User: How can a small protein cover a greasy, aromatic patch while also satisfying its charged rim? The site is on the Rab-GAP TBC domain of Xenopus tropicalis TBC1 domain family member 7.

Target: PLPSMYRILVWKVLLGILPHHQESHPMVMEYRREQYQDVYHALQVIHFISEATPKIEVFLYMYHLETGKLSQSQPYPMEPEDDIFLAIASTMEEMVDDDVDCYWLIRNFVNHFDSKFKDSKLQLHKAFEHYLNLEDSRLVAHLKASSALEKLPYDLWFKKCFAGCLSASSLQRVWDKLVSGS

Starting minibinder, 75 residues: MEEETALGLYDALEKSGVTPKQFMKYVARFFLMLINEGSDDFDEDEEELIEEAAKEQGEILKKELEEAVEEAKKE

Co-folded model of the target and the binder:
Amino acid sequence: PLPSMYRILVWKVLLGILPHHQESHPMVMEYRREQYQDVYHALQVIHFISEATPKIEVFLYMYHLETGKLSQSQPYPMEPEDDIFLAIASTMEEMVDDDVDCYWLIRNFVNHFDSKFKDSKLQLHKAFEHYLNLEDSRLVAHLKASSALEKLPYDLWFKKCFAGCLSASSLQRVWDKLVSGS
Amino acid sequence: MEEETALGLYDALEKSGVTPKQFMKYVARFFLMLINEGSDDFDEDEEELIEEAAKEQGEILKKELEEAVEEAKKE
């Protein structure tokens, strides 16, 4: 468990936003701020954002621009992954005041999340079946009989369980665990 | 979640005597076990997190299942 006052600094190091060497932190954060400002300015130039645009939508568009996924379609084509991004972003904004820190934390956390569980998405229902069968084999039998087990939204539950549905205190503790395993 | 899947889950939980809260507790424990690289030796803080997740997600699931059952009755 981390003291709450140092949590954001530790997260920035563990998520690769900052190096381990403290002497370089001011210089690295200046580069991160410049990168943030460049992406933000680009969105302004192409008229995707204004001062009225909600902050988490600004972060989403910044992320799409950086990853080459920004669409010019109207209405903007939201994908299921975008809802997960927005849930994480909304939660991070509640914990982090500085916009530059907030965006980099969201971005690197989302990338870490995707990377960590990329291959396990295909096998989550089998792993859950195995786990649940040890805990309650009758429930497993009924889930299989109704053909529900393979269709449950494991990835949505995994992300929403630990992004947008817990109290801020509980979420910070879970995210400490997720970040520490990186 | 698709209506057919929600109805299947609802039926399985009813037949097993498992509440939506208890089910989401299984789910939360499973995910935390994955985060801990397979270990289910949860400390007191981890057990508290699991209980909080189960409470919050169980209420959401309960409402989702009830909505699916009510919608199916209209058909």

Reply: The binder's second helix lays F23, V27, F30 and F31 across target F128, W157, F158 and F162. Its first helix runs past target L139 and H142, and its third offers acidic side chains to target R173 and K177. All structures and binding effects here are computed, not measured. Each candidate edits the best binder so far, the template.

User: Binder T5 touches target K151 and L152, S16 meets target L139, F30 lies against target L124, A127, F128 and Y131, and I60 meets target C165. Is T5->Q + S16->F + F30->Y + I60->M harmful or helpful?

Reply: Harmful, by prediction. Q5 loses target L152, F16 adds R138 and H142, Y30 trades L124 for F158, and M60 keeps C165. Burying the tyrosine hydroxyl may be costly, but no edit is isolated.

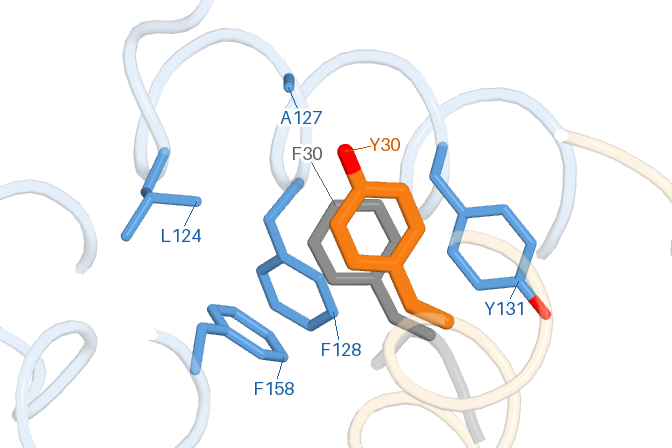
F30->Y beside target A127, F128 and Y131, with the old side chain gray, the new one orange and target residues blue. In every panel, a dashed line is a polar contact in that particular model; the discussion ignores those that don't recur across predictions.

User: I'm thinking about S16->A + F31->I + E52->K + Q57->M. On the target, S16 touches L139, F31 the aromatic patch, E52 S170 and R173, and Q57 C161 and C165. Worth it?

Reply: Not for binding; no change is expected. K52 gives up the salt bridge to target R173 but hydrogen-bonds to the target backbone at G164. I31 keeps target F158 and M57 reaches target W157, so losses and gains may cancel.

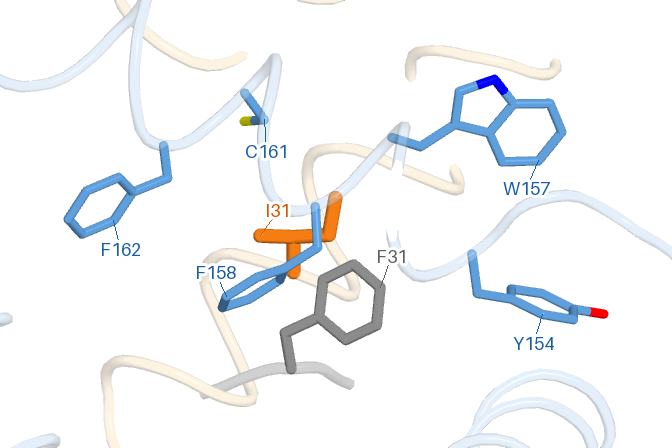
F31->I beside target W157, F158, C161 and F162.

User: Does Y26->R + F31->M do anything at all? F31 sits in the patch, while Y26 contacts target L132, E135 and L139 and hydrogen-bonds to D136.

Reply: Not really, it is modelled as neutral. R26 forms salt bridges with target E135 and D136, perhaps compensating for the lost ring, and M31 keeps nonpolar contact with target F158 and F162.

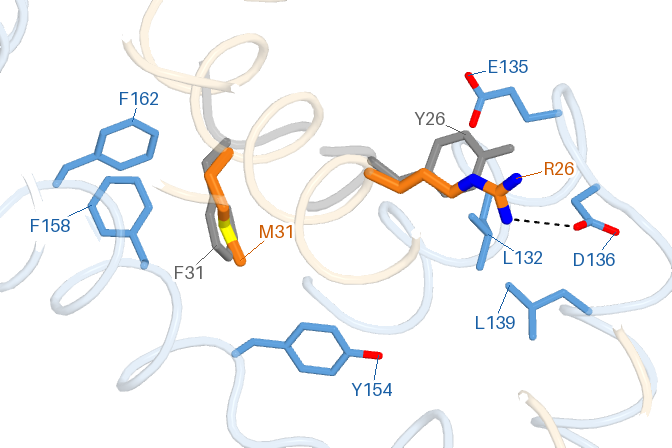
Y26->R + F31->M with target E135, D136, F158 and F162.

User: L32, on the binder's second helix, has no steady target contact. Is L32->F harmful or helpful?

Reply: Helpful, the prediction says, and this becomes the template. F32 reaches target F162 and V174. The larger ring probably covers hydrophobic surface that leucine leaves open.

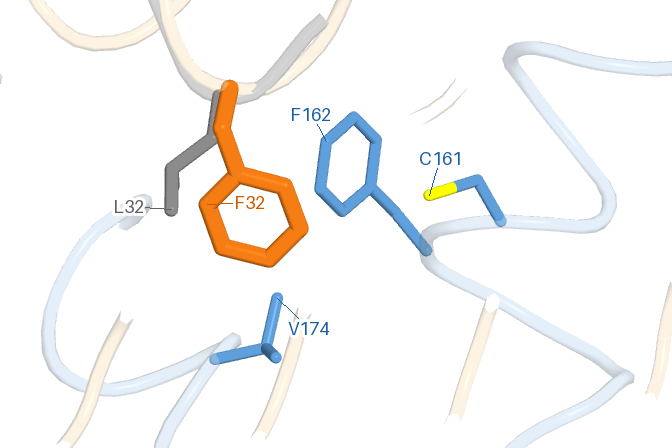
L32->F near target C161, F162 and V174.

User: Is E3->R + M24->Q + F32->L + K74->R worth it? M24 rests on target W157 and F32 on target F162 and V174; the others have no regular partners.

Reply: Probably not; binding is predicted to fall. Q24 only grazes target W157, and L32 hardly reaches target F162. Undoing the phenylalanine probably contributes, and a polar glutamine may cover tryptophan less well than methionine does.

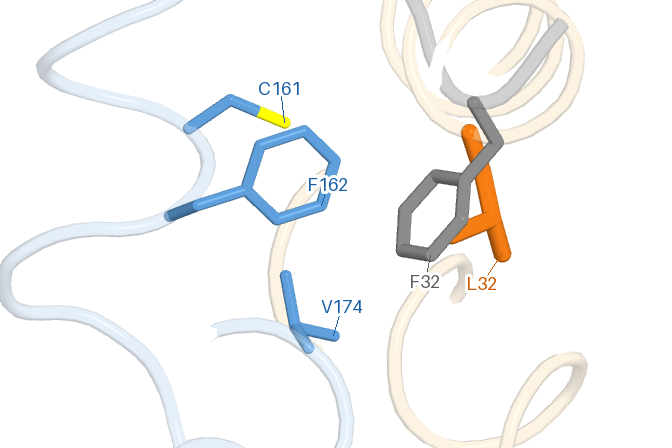
F32->L near target C161, F162 and V174.

User: L49, on the binder's third helix, touches target S170 and V174. Does L49->W do anything?

Reply: Not really, by prediction. W49 adds target F162, G164, L166 and L171, plus a hydrogen bond to the backbone of C161. Binder Y26 and E52 each lose a hydrogen bond, which may offset the extra coverage.

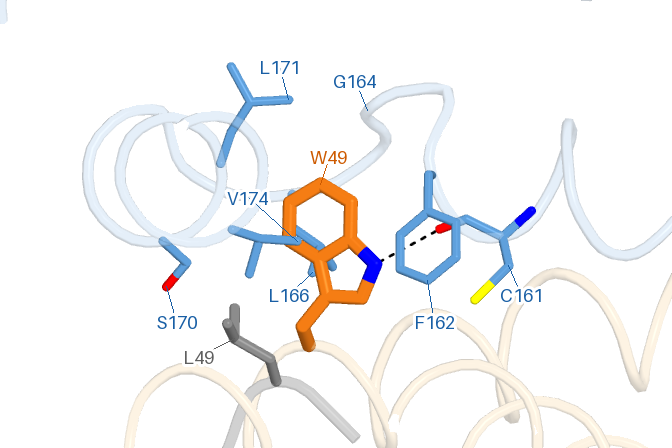
L49->W among target C161, F162, L166 and V174.

User: Binder D45 forms a salt bridge with target R173. Does D45->Q harm or help?

Reply: Neither, in the model. Q45 loses the bridge and touches target P1, suggesting that this charge pair contributes little.

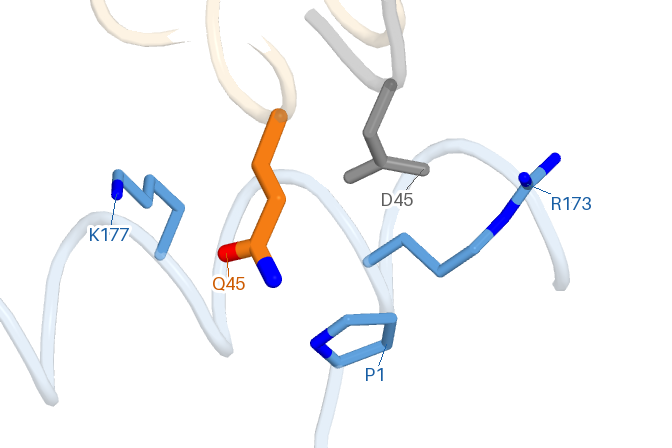
D45->Q near target P1, R173 and K177.

User: I'm considering E37->G + E47->L, in a binder loop and the third helix. Neither residue holds a target contact. Worth it?

Reply: Not for binding, which is expected to stay about level. Neither replacement engages the target either.

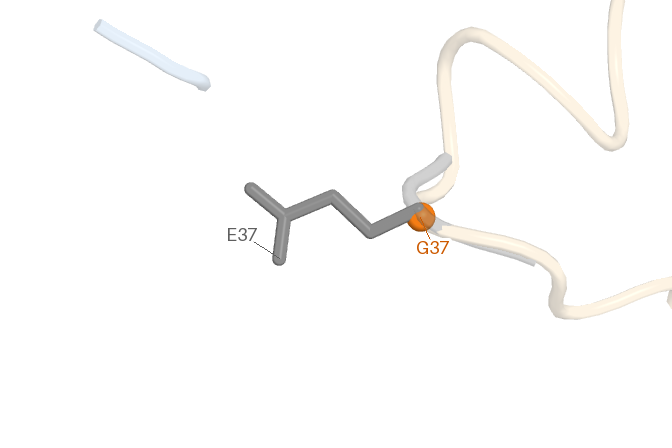
E37->G, with no target residue close enough to draw.

User: Does K15->S + V18->L + I35->W + D45->W change binding? On the target, K15 touches H142, V18 meets L139, I35 contacts F158, F162 and L178, and D45 pairs with R173.

Reply: Not really, it is predicted to be neutral. S15 and L18 keep their partners, W35 shifts toward target H112, F113, K116 and F117, and W45 lies against target D176 and K177. The bulk seems to relocate contact without improving it.

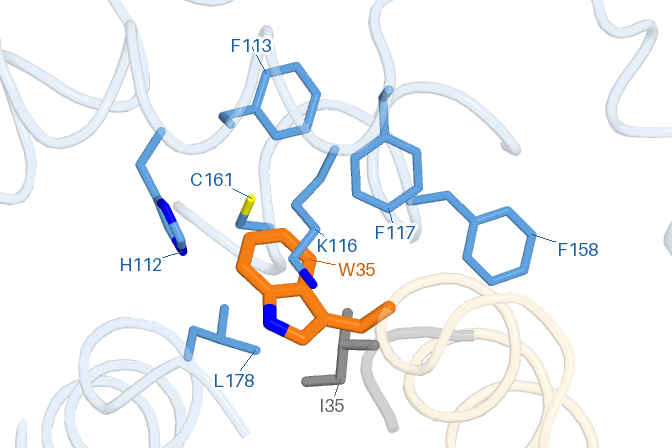
I35->W among target H112, F113, K116, F117 and L178.

User: Binder Y26 spans target L132, E135, D136 and L139. Is Y26->M harmful or helpful?

Reply: Harmful, according to the prediction. M26 retains only target L132 and loses the hydrogen bond to D136. Methionine offers this acidic edge neither a hydroxyl nor a positive charge, which may explain why arginine seems better tolerated.

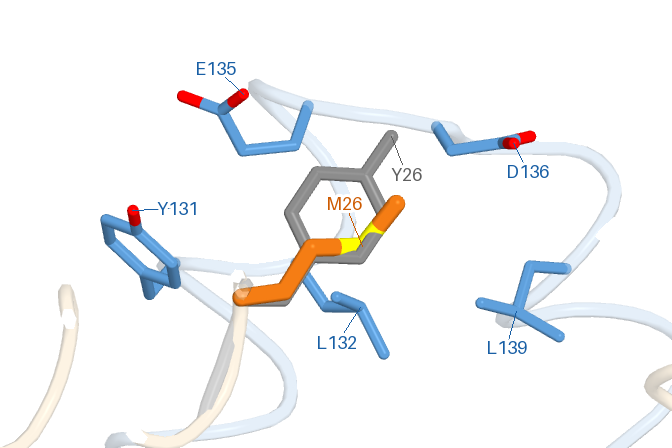
Y26->M beside target L132, E135, D136 and L139.

User: Binder S16, on the first helix, touches only target L139. Is S16->Y worth making?

Reply: Not for binding; no change is predicted. The ring adds target R138 and H142, but binder K15 loses H142 and binder G8 loses its backbone hydrogen bond to target S146. It looks like an even trade.

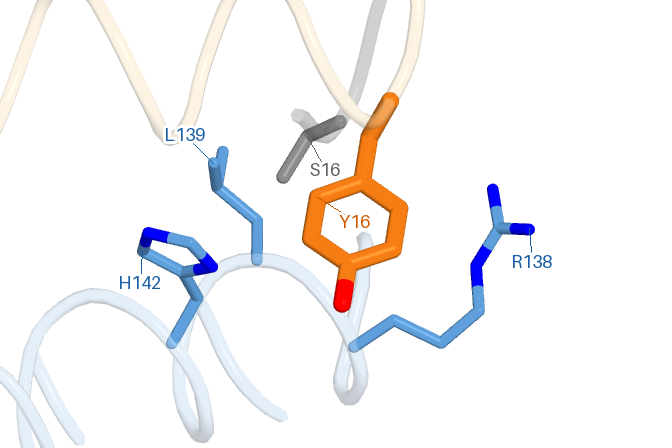
S16->Y beside target R138, L139 and H142.

User: Does E37->G do anything alone, given that this loop residue has no lasting target contact?

Reply: Yes, it weakens predicted binding. G37 has no partner either, so direct contacts don't explain it. Binder F31 loses target W157 and F32 loses target F162 and V174, hinting at an indirect shift. Any such effect depends on context, since the pairing with E47->L is neutral.

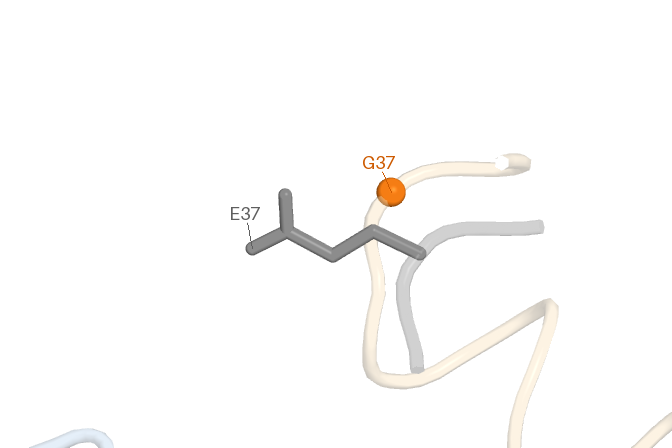
E37->G, with no target residue within drawing range.

User: Binder F31 nestles against target W157, F158, C161 and F162. Is F31->I alone harmful or helpful?

Reply: Neither, as modelled. I31 still touches target F158 and F162. Together with the earlier methionine, this suggests that a hydrophobic side chain suffices here without being aromatic.

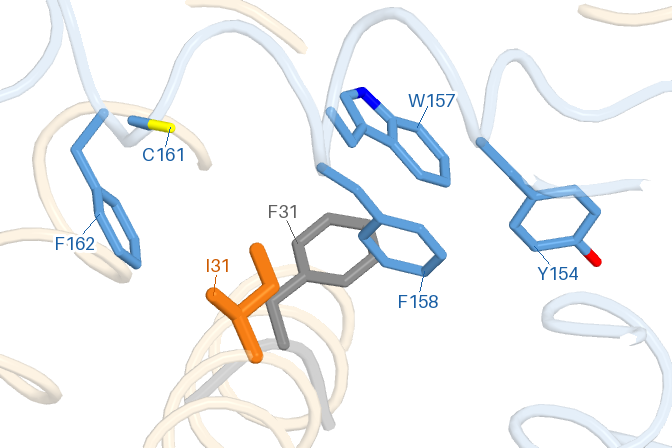
F31->I against target W157, F158, C161 and F162.

User: What about S16->F + Y26->W? S16 meets target L139, and Y26 hydrogen-bonds to target D136 at the acidic edge. Worth it?

Reply: Not for binding; it is expected to hold steady. F16 adds target R138 and H142. W26 covers target L132 and L139 and hydrogen-bonds to E135, plausibly reproducing tyrosine's combination of ring and donor.

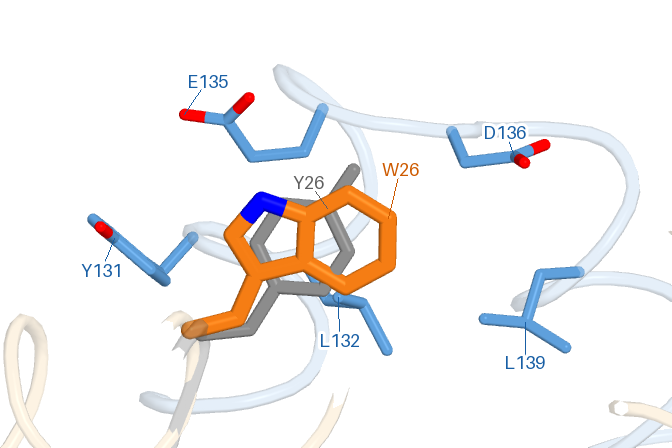
Y26->W beside target L132, E135, D136 and L139.

User: Does A28->G + E37->G + K55->R + K74->N do anything at all? None of these binder residues consistently touches the target.

Reply: Yes, it slightly strengthens predicted binding, and all four edits join the template. The new residues also lack steady contacts. Binder V27 and F30 gain target F158, while F32 trades target F162 for K177, but nothing clearly explains the small gain.

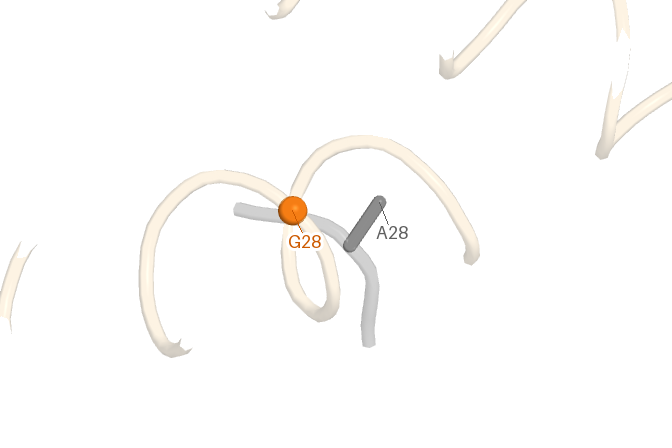
A28->G, with no target residue near enough to show.

User: Binder K21 has no steady partner, while Q57 touches target C165 and L166 and hydrogen-bonds to the C165 backbone. Is K21->Y + Q57->M harmful or helpful?

Reply: Helpful, by prediction, so both enter the template. Y21 stays off the target, while M57 settles against target F162 and L166. Methionine plausibly suits that greasy surface better than an amide. It cannot take sole credit, though, as it comes paired here and also appears in an earlier neutral candidate.

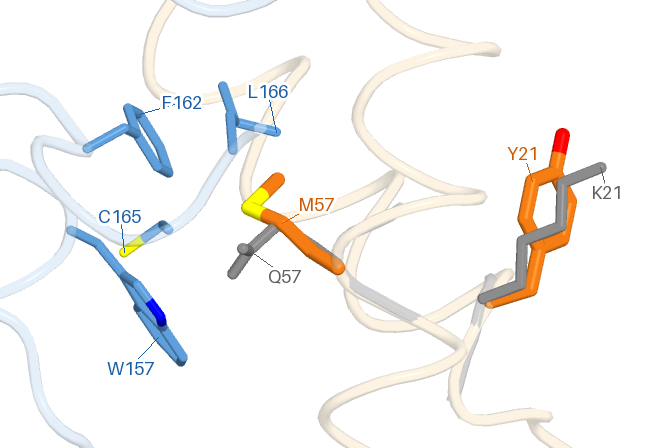
K21->Y + Q57->M, with target W157, F162, C165 and L166.

User: I'm weighing S16->L + E48->Y. S16 touches target L139, and E48 has no regular contact. Worth it?

Reply: Not for binding; no shift is expected. L16 adds target R138 and H142, and Y48 meets target R173. As with S16->Y, binder G8 and K15 lose contacts, possibly cancelling the benefit.

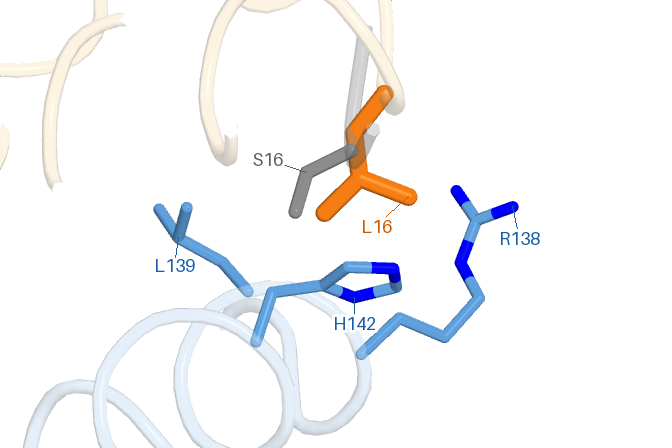
S16->L beside target R138, L139 and H142.

User: Does T5->Y + Y26->S + M33->S + L49->E affect binding? On the target, T5 touches K151, Y26 the acidic edge, M33 Y131, and L49 R173 and V174.

Reply: Yes, it is predicted to weaken it. Y5 adds target L152 and P153, but S26 keeps only a hydrogen bond to target E135, S33 scarcely brushes target Y131, and E49 exchanges target V174 for K177. Lost hydrophobic coverage is a likely cause, though no single edit can be blamed.

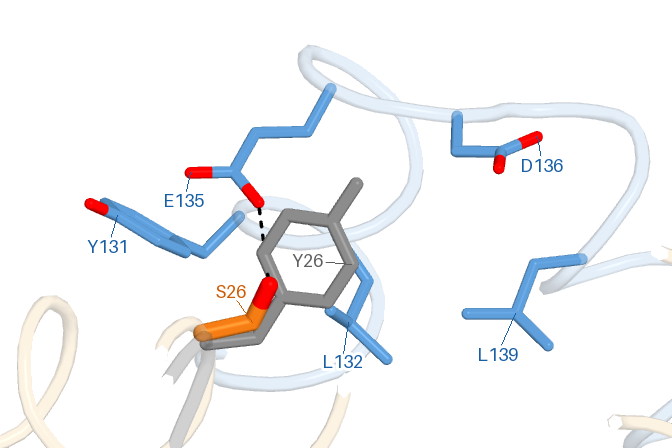
Y26->S beside target L132, E135, D136 and L139.

User: In this template, binder D45 forms a salt bridge with target K177. Is D45->E harmful or helpful?

Reply: Neither, the model suggests. E45 keeps the bridge and also touches target P1, so the rim apparently accommodates either length of acid.

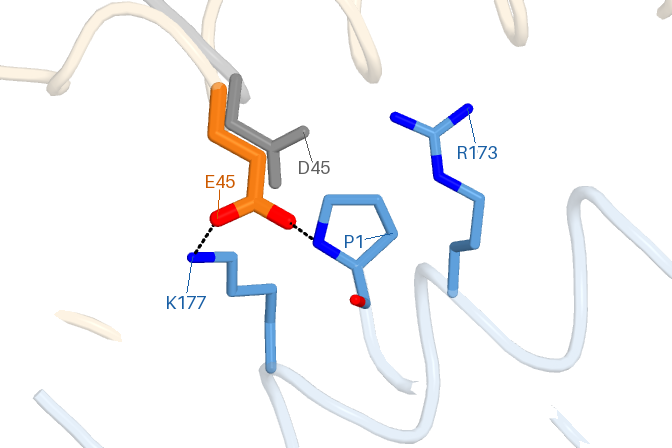
D45->E near target P1, R173 and K177.

User: Which design comes out best overall?

Reply: The template carrying K21->Y + A28->G + L32->F + E37->G + K55->R + Q57->M + K74->N. It is predicted to bind far better than the start, with a confidently modelled interface.

Its sequence: MEEETALGLYDALEKSGVTPYQFMKYVGRFFFMLINGGSDDFDEDEEELIEEAAREMGEILKKELEEAVEEAKNE

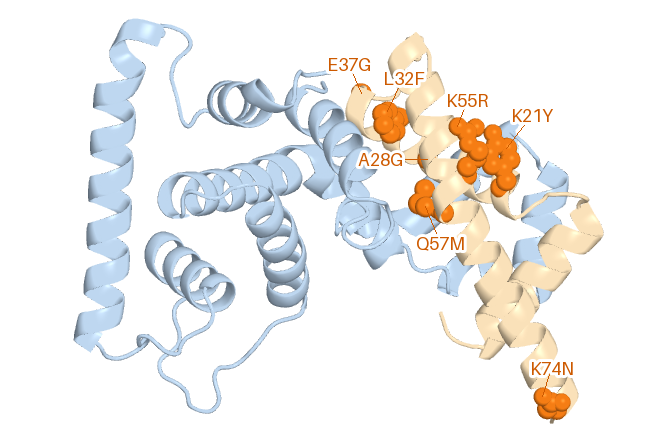
The final complex, with the target pale blue, the binder pale orange and side chains that differ from the start as orange spheres.

User: So what does this target want from a binder?

Reply: The predictions favor a hydrophobic second helix, with binder F23, M24, V27, F30 and F31 covering the aromatic patch, though position 31 also accepts isoleucine. Phenylalanine at 32, near target V174, is the only gain traced to a single edit. Methionine at 57, against target F162 and L166, is favored in combination with tyrosine at 21.

At binder position 26, they favor a large side chain that covers target L132 and also bonds to E135 or D136. Around the rim, the best design keeps acids near target K177 and binder E56 hydrogen-bonded to target S167 and S170, although position 45 is tolerant.

They argue against methionine at 26, against glycine at 37 on its own and, less certainly, against polar replacements at 24, 30, 33 and 49. Extra bulk at binder positions 16, 35 and 49 reaches more of the target but brings no predicted gain in binding.